Client: A tryptophan sits on a helix in the middle of this site. The target is an acyl-CoA dehydrogenase family protein from Mycolicibacterium fortuitum, and the design is a 64-residue minibinder.

Target sequence: MTSVQQIDTQLICGTHSVLAGIDELLPTLRERAQETEDLRRLPDANVKALEDVGFFKLLQPEQWGGLQCDPAVFYEAVRRLASACGSTGWVAGIIGVHNWHLALFDQRAQEEVWGDDPAARICSSYTPMGTGKLVEGGYLVSGEWKWSSGSAHATWAFVGGPVIKDGRPVDFGSFLIPRTEYQID

Starting binder: GNYEISSQSLEYEDDDYIFTMILITISYEDDGNTYEKIYLFFFAFDKKSKELFKIPFTFKRKKN

A model of the two together, with the target as the first chain:
């Protein structure tokens, strides 16, 4: 090679480029598959590599720099990752799909998560065992949730539970909580 | 109208959980247009508690 070329960021963000980048990562993911399973979280280098190829942008809305792709494309991306490392496929998939989930929330929630940090990642609990009490300006959320495998790689979480008004359950909700307000056991 | 349903799944197991990801595509035609509904499910089966969790929440998309 006689020169270093500047990489076109549009190619990195395209769905075709993401799948190609994933294919190039597979040998590395396969080599570290046992480490990943033993760690019960992704190695930080692998999270960085997934971020760099644009995996976490697949379902993110275009307004925040995402690709807003078809869920079938996202499934194919996860399938390829899982072919090299099942743990990687699962953990990345859990984190990645929550970009779709946040996109269903109102604009203020999306701005709070992605406004100053478009690379922010979101996990969820395995169980919806908490409560949200309706108050002025939002919800008071409390509870104990069993966390997903992706919790180590996210700065936000969706948790679920009944919405309480006047001491009575009136709805079932998903609540968005920053990492600073929950603990992982 | 008539429906065509297809599904794909993959499974991964570690010491604590059995994980399943399922893609379901429902295709049908109405008034000369083709529609697709696509569902993507993640399930985690906790081998200790014998509980099954859906992670994350499912979503739907109309195509066409």
């Amino acid at each position: 090679m006689t020169s270093v070329q500047q990489i076109d960021t549009q190619l990195i963000c395209g769905t075709h480029s993401v799948l190609a980048g994933i294919d190039e990562l597979l040998p590395t993911l396969r080599e570290r598959a046992q480490e990943t399973e033993d760690l019960r979280r992704l190695p930080d280098a692998n999270v960085k590599a997934l971020e760099d190829v644009g995996f976490f942008k697949l379902l993110q809305p275009e307004q925040w720099g995402g690709l807003q792709c078809d869920p079938a494309v996202f499934y194919e991306a996860v399938r390829r990752l899982a072919s090299a490392c099942g743990s990687t496929g699962w953990v990345a998939g859990i984190i990645g799909v929550h970009n779709w989930h946040l996109a269903l929330f109102d604009q203020r929630a999306q701005e709070e998560v992605w406004g100053d940090d478009p690379a922010a990642r979101i996990c969820s609990s395995y169980t919806p065992m908490g409560t949200g009490k309706l108050v002025e300006g939002g919800y008071l959320v409390s509870g104990e949730w069993k966390w997903s495998s992706g919790s180590a790689h996210a700065t936000w979480a969706f948790v679920g539970g009944p919405v309480i008004k006047d001491g009575r359950p009136v709805d079932f909700g998903s609540f968005l909580i920053p990492r600073t307000e929950y603990q992982i056991d | 109208g008539n429906y065509e349903i297809s599904s794909q799944s993959l499974e991964y197991e570690d010491d604590d959980y059995i994980f399943t990801m399922i893609l379901i595509t429902i295709s049908y035609e109405d008034d000369g247009n083709t529609y697709e509904k696509i569902y993507l499910f993640f399930f985690a089966f906790d081998k200790k508690s014998k509980e099954l969790f859906k992670i994350p929440f499912t979503f739907k998309r109309k195509k066409n």

Consultant: That is target W90. Four binder strands lie across a mostly helical surface, with binder F19 and F42 against that ring. Every structure and binding effect here is inferred by computation, not observed.

Client: What does the mutation F43E, in the third strand, do?

Consultant: It is computed to be favorable, and this variant becomes the current lead. Phenylalanine and glutamate both only graze target W90, so the contacts don't explain the gain. A polar residue may simply suit a position with so little to bury.

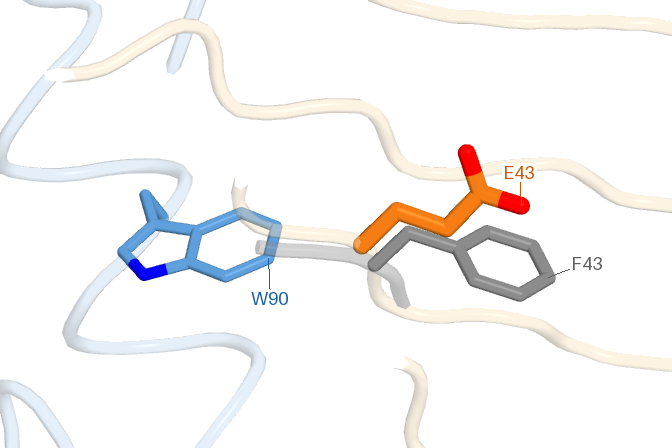
Binder F43E beside target W90, with the old side chain gray, the new one orange and target residues blue. Here and below, any dashes link polar atoms that lie close in one sampled model; a bond that most other predictions lack is treated as absent in the text.

Client: And F19M in the second strand, with the reversion E43F?

Consultant: That pair is computed to be unfavorable. Methionine still rests on target W90 and position 43 stays marginal, but binder Y12 loses its contact with target E37. Undoing the earlier gain could account for the result, so methionine's share is unclear.

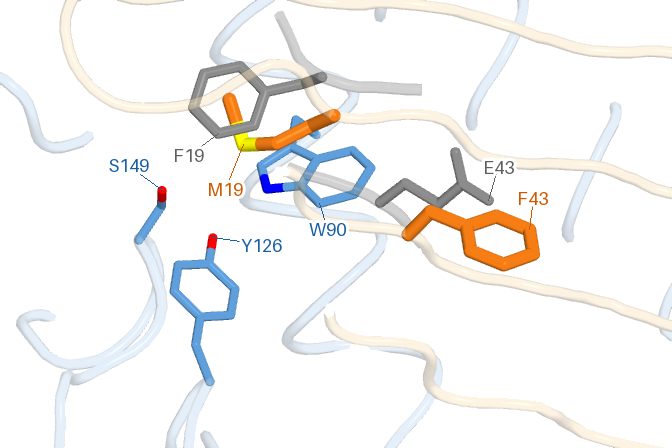
Binder F19M and E43F with target W90, Y126 and S149.

Client: What about I22V and L23A, neighbors in the second strand?

Consultant: Together they are computed to be strongly unfavorable, and the variant has no reliable placement on the target. Binder L23 lies against target A72 and Y75 in the lead, while I22 has no consistent contact. Both side chains shrink, but the cost cannot be assigned to either.

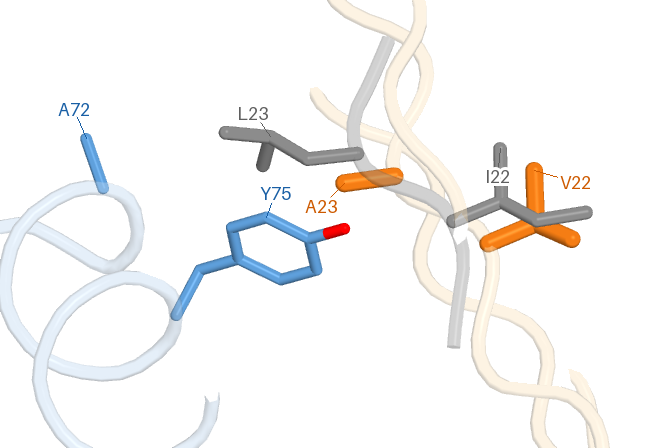
Binder L23A and I22V near target A72 and Y75.

Client: How do S9E, D16Y and F19L fare?

Consultant: The combination is computed to be unfavorable, with no trustworthy pose. In the lead, binder S9 makes a backbone hydrogen bond to target Y75, loop residue D16 forms a salt bridge with target R40, and F19 meets target W90. The mutations alter all these positions at once, leaving the cause open.

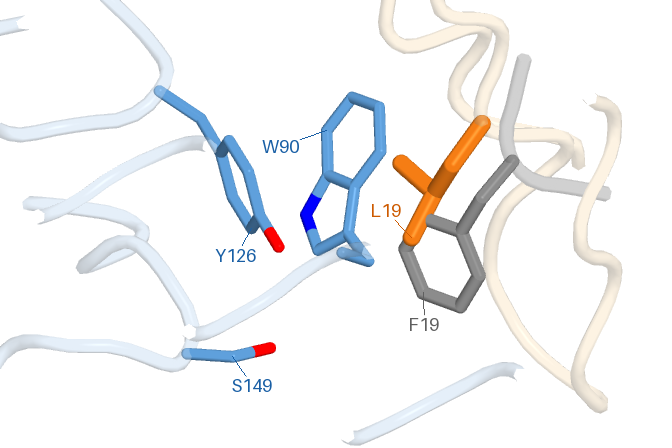
Binder F19L with target W90, Y126 and S149.

Client: Suppose we take F19W, L40M and F53Y.

Consultant: This set is computed to be unfavorable, and its binding mode is uncertain. The original binder residues cover separate patches: F19 on target W90, L40 on target F74, and F53 on target Y126, T127 and K146. The replacements are bulkier or longer and might fit poorly, but no dependable structure shows it.

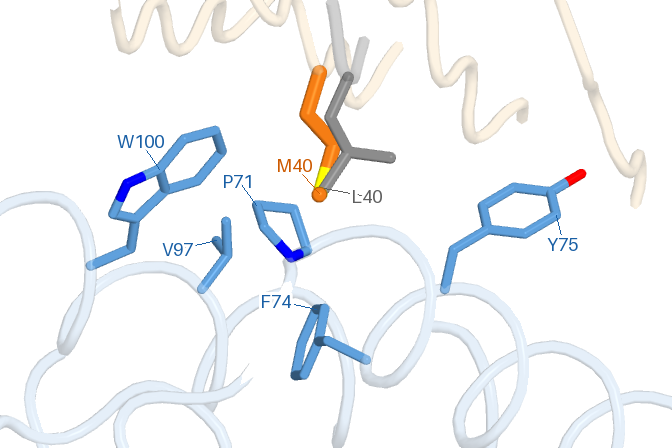
Binder L40M among target P71, F74, Y75, V97 and W100.

Client: What happens with L10Y in the first strand and F19Y?

Consultant: The two tyrosines are computed to be favorable, and both enter the current lead. Binder position 10 keeps its backbone hydrogen bond to target Y75, while its packing moves from target Y75 and R79 to R79 and A82. Binder Y19 retains target W90 and adds G86. Nearby, binder Y12 trades target E37 and S87 for A82 and G89. Small helix residues leave room for a ring to lie close, which may explain the pair's advantage.

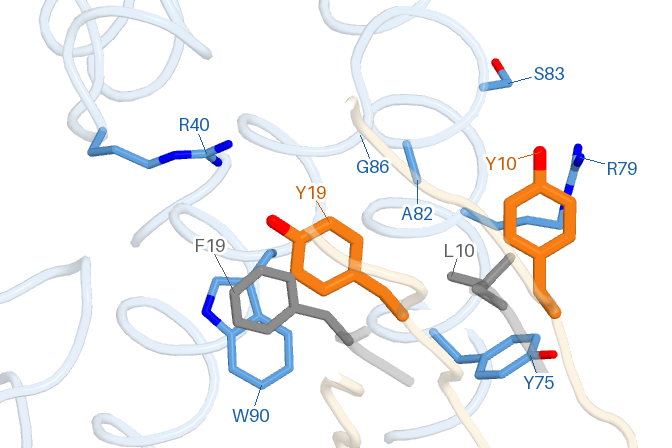
Binder L10Y and F19Y with target Y75, R79, A82, G86 and W90.

Client: And F42R in the third strand, with F59Y in the fourth?

Consultant: These are computed to be strongly unfavorable, and no convincing pose emerges. In the lead, binder F42 sits among target W90, G93, I94 and V97, and binder F59 touches target W100. Burying arginine's charge in that nonpolar patch is the likelier problem, though the tyrosine may contribute.

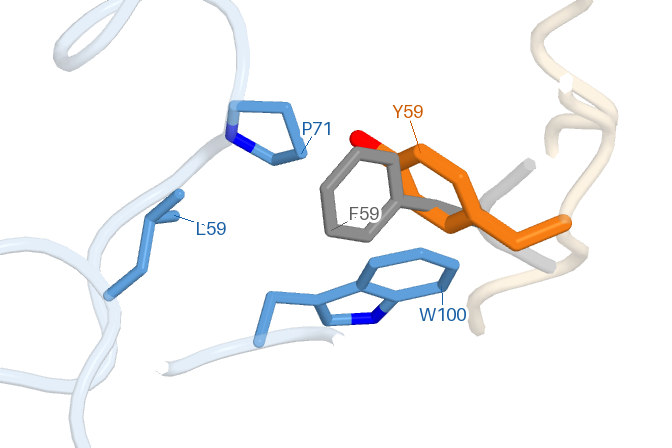
Binder F59Y near target P71 and W100, with the variant laid onto the earlier design's pose.

Client: What about Q8S alone, in the first strand?

Consultant: It is computed to be unfavorable. Serine still touches target Y75, and binder E51 even gains a salt bridge with target K146, so the contacts offer no clear reason. Perhaps the shorter side chain covers less of the tyrosine ring.

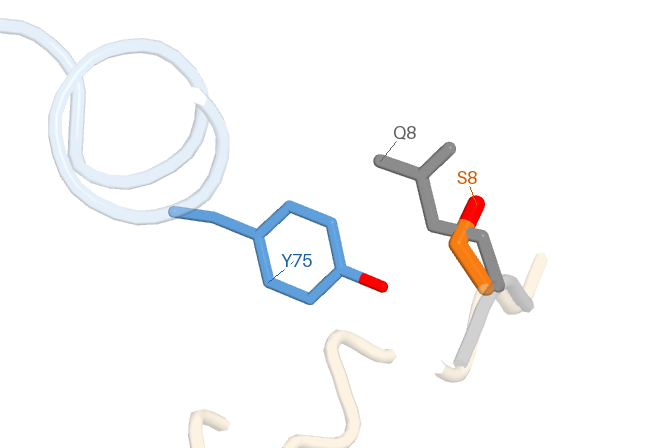
Binder Q8S beside target Y75.

Client: How about D16N with I22E?

Consultant: The variant is computed to be favorable and takes over as the current lead. Binder position 16 gives up its salt bridge to target R40 and now just brushes E37. Binder D14 loses its bridge to R40 too, and position 22 loses a faint touch on target Y75. However, binder Y10 gains packing on target Y75 and V78, and binder Y12 leaves target G86 and G89 while gaining a hydrogen bond to R79. Better seating of the first strand may outweigh the lost charge pairs.

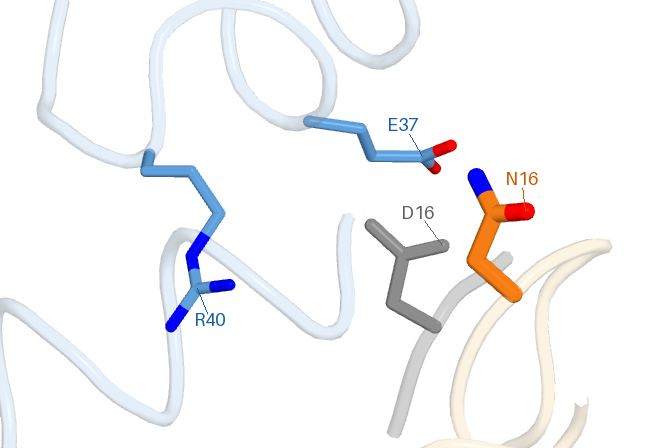
Binder D16N near target E37 and R40.

Client: What comes of D14F in the loop and F57L in the fourth strand?

Consultant: They are computed to be strongly unfavorable, with no dependable pose. In the lead, binder D14 is close to the like-charged target E37, and binder F57 lies on target V97 and H98. Any relief from removing that repulsion seems outweighed, perhaps by a large nonpolar group in a polar loop or by losing the ring at 57.

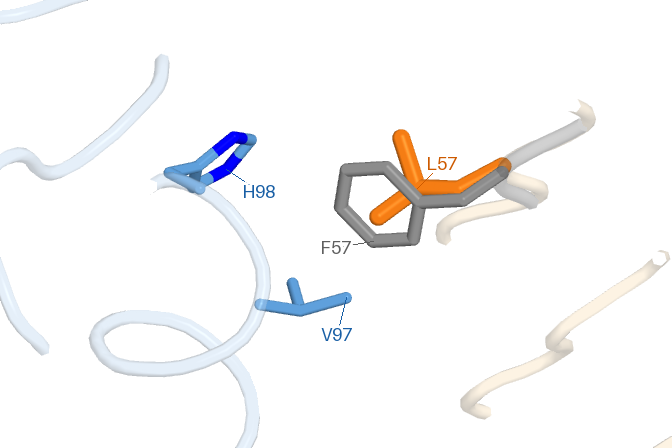
Binder F57L with target V97 and H98.

Client: And Q8Y plus Y10F?

Consultant: That pairing is computed to be unfavorable. Binder Y8 still meets target Y75, and F10 keeps the packing on target Y75, V78, R79 and A82, but loses the backbone hydrogen bond to Y75. Hydrogen bonds from binder Y12 to target R79 and binder Y17 to target R40 also disappear. Since the bond at 10 involves the backbone, a small strand shift is a more plausible explanation than the missing hydroxyl alone.

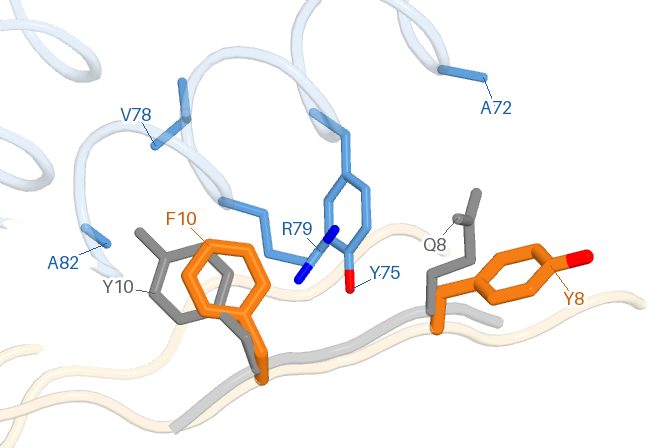
Binder Y10F and Q8Y with target Y75, V78, R79 and A82.

Client: What do Q8K, Y12V and the fourth-strand mutation I55L do?

Consultant: All three pass into the current lead, as the set is computed to be favorable. Binder K8 stays on target Y75, offering a long side chain much as glutamine does. Binder V12 keeps target A82 but gives up S83 and the hydrogen bond to R79. Binder L55 adds target I94 to its contacts with W90 and Y126, while binder D14 and Y19 gain hydrogen bonds to target S87. The smaller valine may let its neighbors approach, but no mutation can be credited individually.

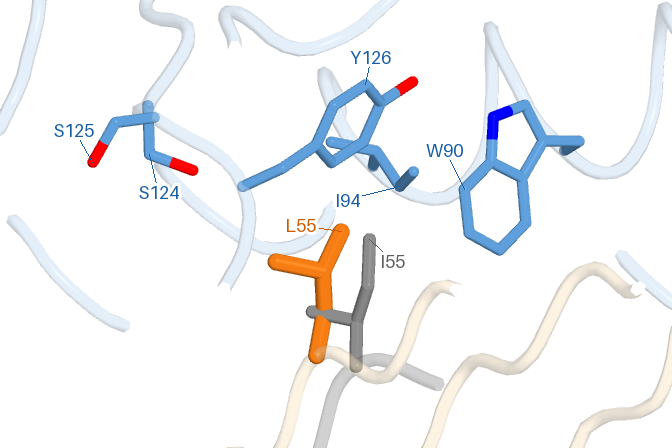
Binder I55L with target W90, I94 and Y126.

Client: What about L23G with F59M?

Consultant: This one is computed to be neutral, so the lead stands. Glycine gives up the leucine's packing on target P71 and A72 and hardly reaches Y75. Methionine keeps target W100 and L104 and adds H101. The pose shifts: binder S9 and Y10 lose their backbone bonds to target Y75, while binder K8 pairs with target E76 but nears the like-charged R79. Gains may offset losses. Position 23 can evidently shrink in this setting, so lost bulk there is a doubtful explanation for the I22V and L23A result.

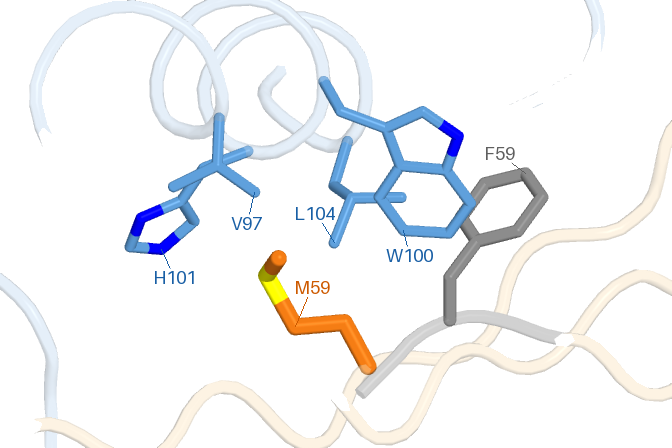
Binder F59M among target V97, W100, H101 and L104.

Client: And F59G with R61M, both in the fourth strand?

Consultant: The exchange is computed to be neutral and is not carried forward. Binder G59 has only slight contact with target W100 and L104, but M61 settles against target P71 and W100. The salt bridge from binder R61 to target D70 is replaced by one from binder K63, although binder E36 also approaches that acid. Neighboring residues appear to take over both jobs.

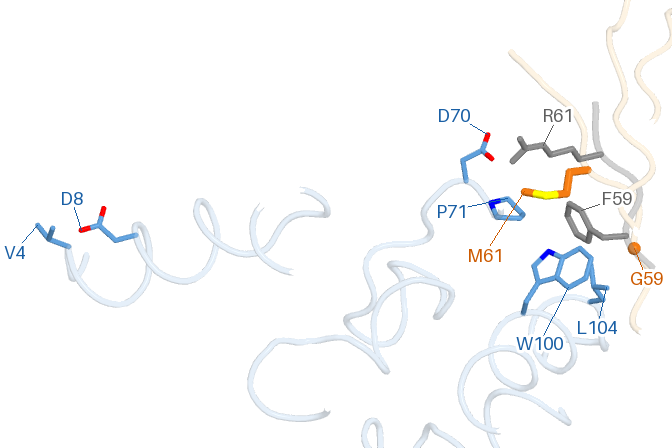
Binder F59G and R61M with target D70, P71, W100 and L104.

Client: How do Y17L, A44F and F59L turn out?

Consultant: Their joint effect is computed to be strongly unfavorable, and the binder cannot be placed with confidence. In the lead, binder Y17 rests on target R40, A44 on target W90, and F59 on target W100 and L104. Since position 59 tolerates methionine and glycine in other variants, I suspect crowding of W90 by the phenylalanine at 44, or the loss of the ring against R40.

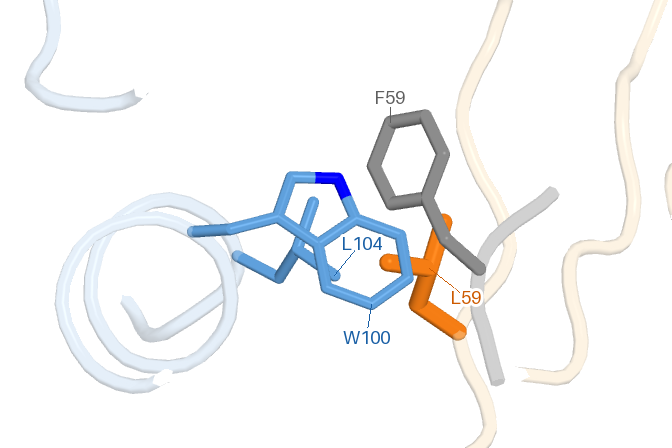
Binder F59L beside target W100 and L104.

Client: What about K54S and L55H?

Consultant: The pair is computed to be neutral, leaving the lead unchanged. Binder position 54 has no persistent target contact either way, and histidine meets the same target W90, I94 and Y126 as leucine. A flat, partly polar ring seems acceptable beside these aromatics.

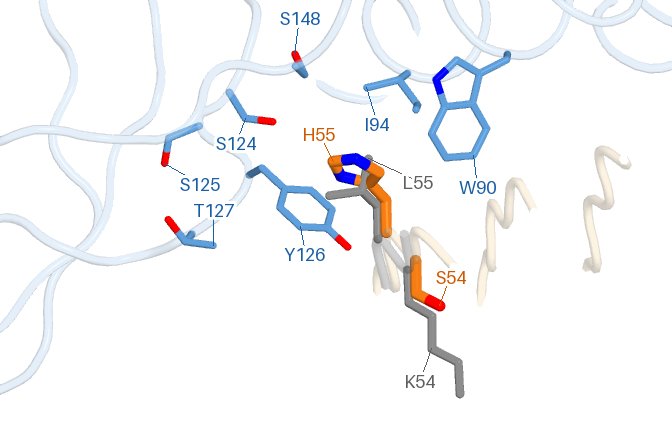
Binder L55H and K54S with target W90, I94, Y126 and T127.

Client: Which design is best overall?

Consultant: The one carrying Q8K, L10Y, Y12V, D16N, F19Y, I22E, F43E and I55L. Its predicted binding is far better than the start's, and its modelled interface is confident.

Final binder: GNYEISSKSYEVEDDNYIYTMELITISYEDDGNTYEKIYLFFEAFDKKSKELFKLPFTFKRKKN

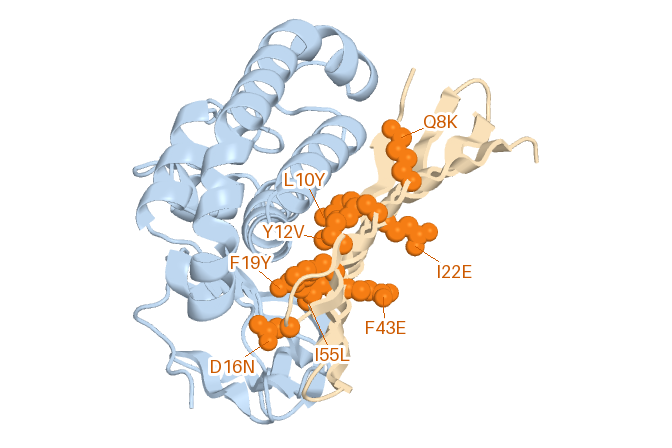
The whole final complex, with the target pale blue, the binder pale orange and side chains that differ from the start as orange spheres.

Client: So what does this target want from a binder?

Consultant: The predictions favor nonpolar cover around target W90: binder F42 reaching G93, I94 and V97, a small A44, and leucine or histidine at 55. They favor tyrosine at binder 19, bonding to target S87, and at 10, lying along target Y75 to A82. Around target Y75, the best design has a long side chain at binder 8, backbone hydrogen bonds from 9 and 10, and packing from M21 and L23. Binder F57 covers target V97 and H98, while cover for target W100 can come from 59 or 61.

Polar residues suit the marginal binder positions 22 and 43, and salt bridges to target R40 appear dispensable. The predictions argue against serine at binder 8. More tentatively, because these mutations come in groups, they argue against charge at 42, bulk at 14 or 44, and giving up the rings at 17, 19 or 57.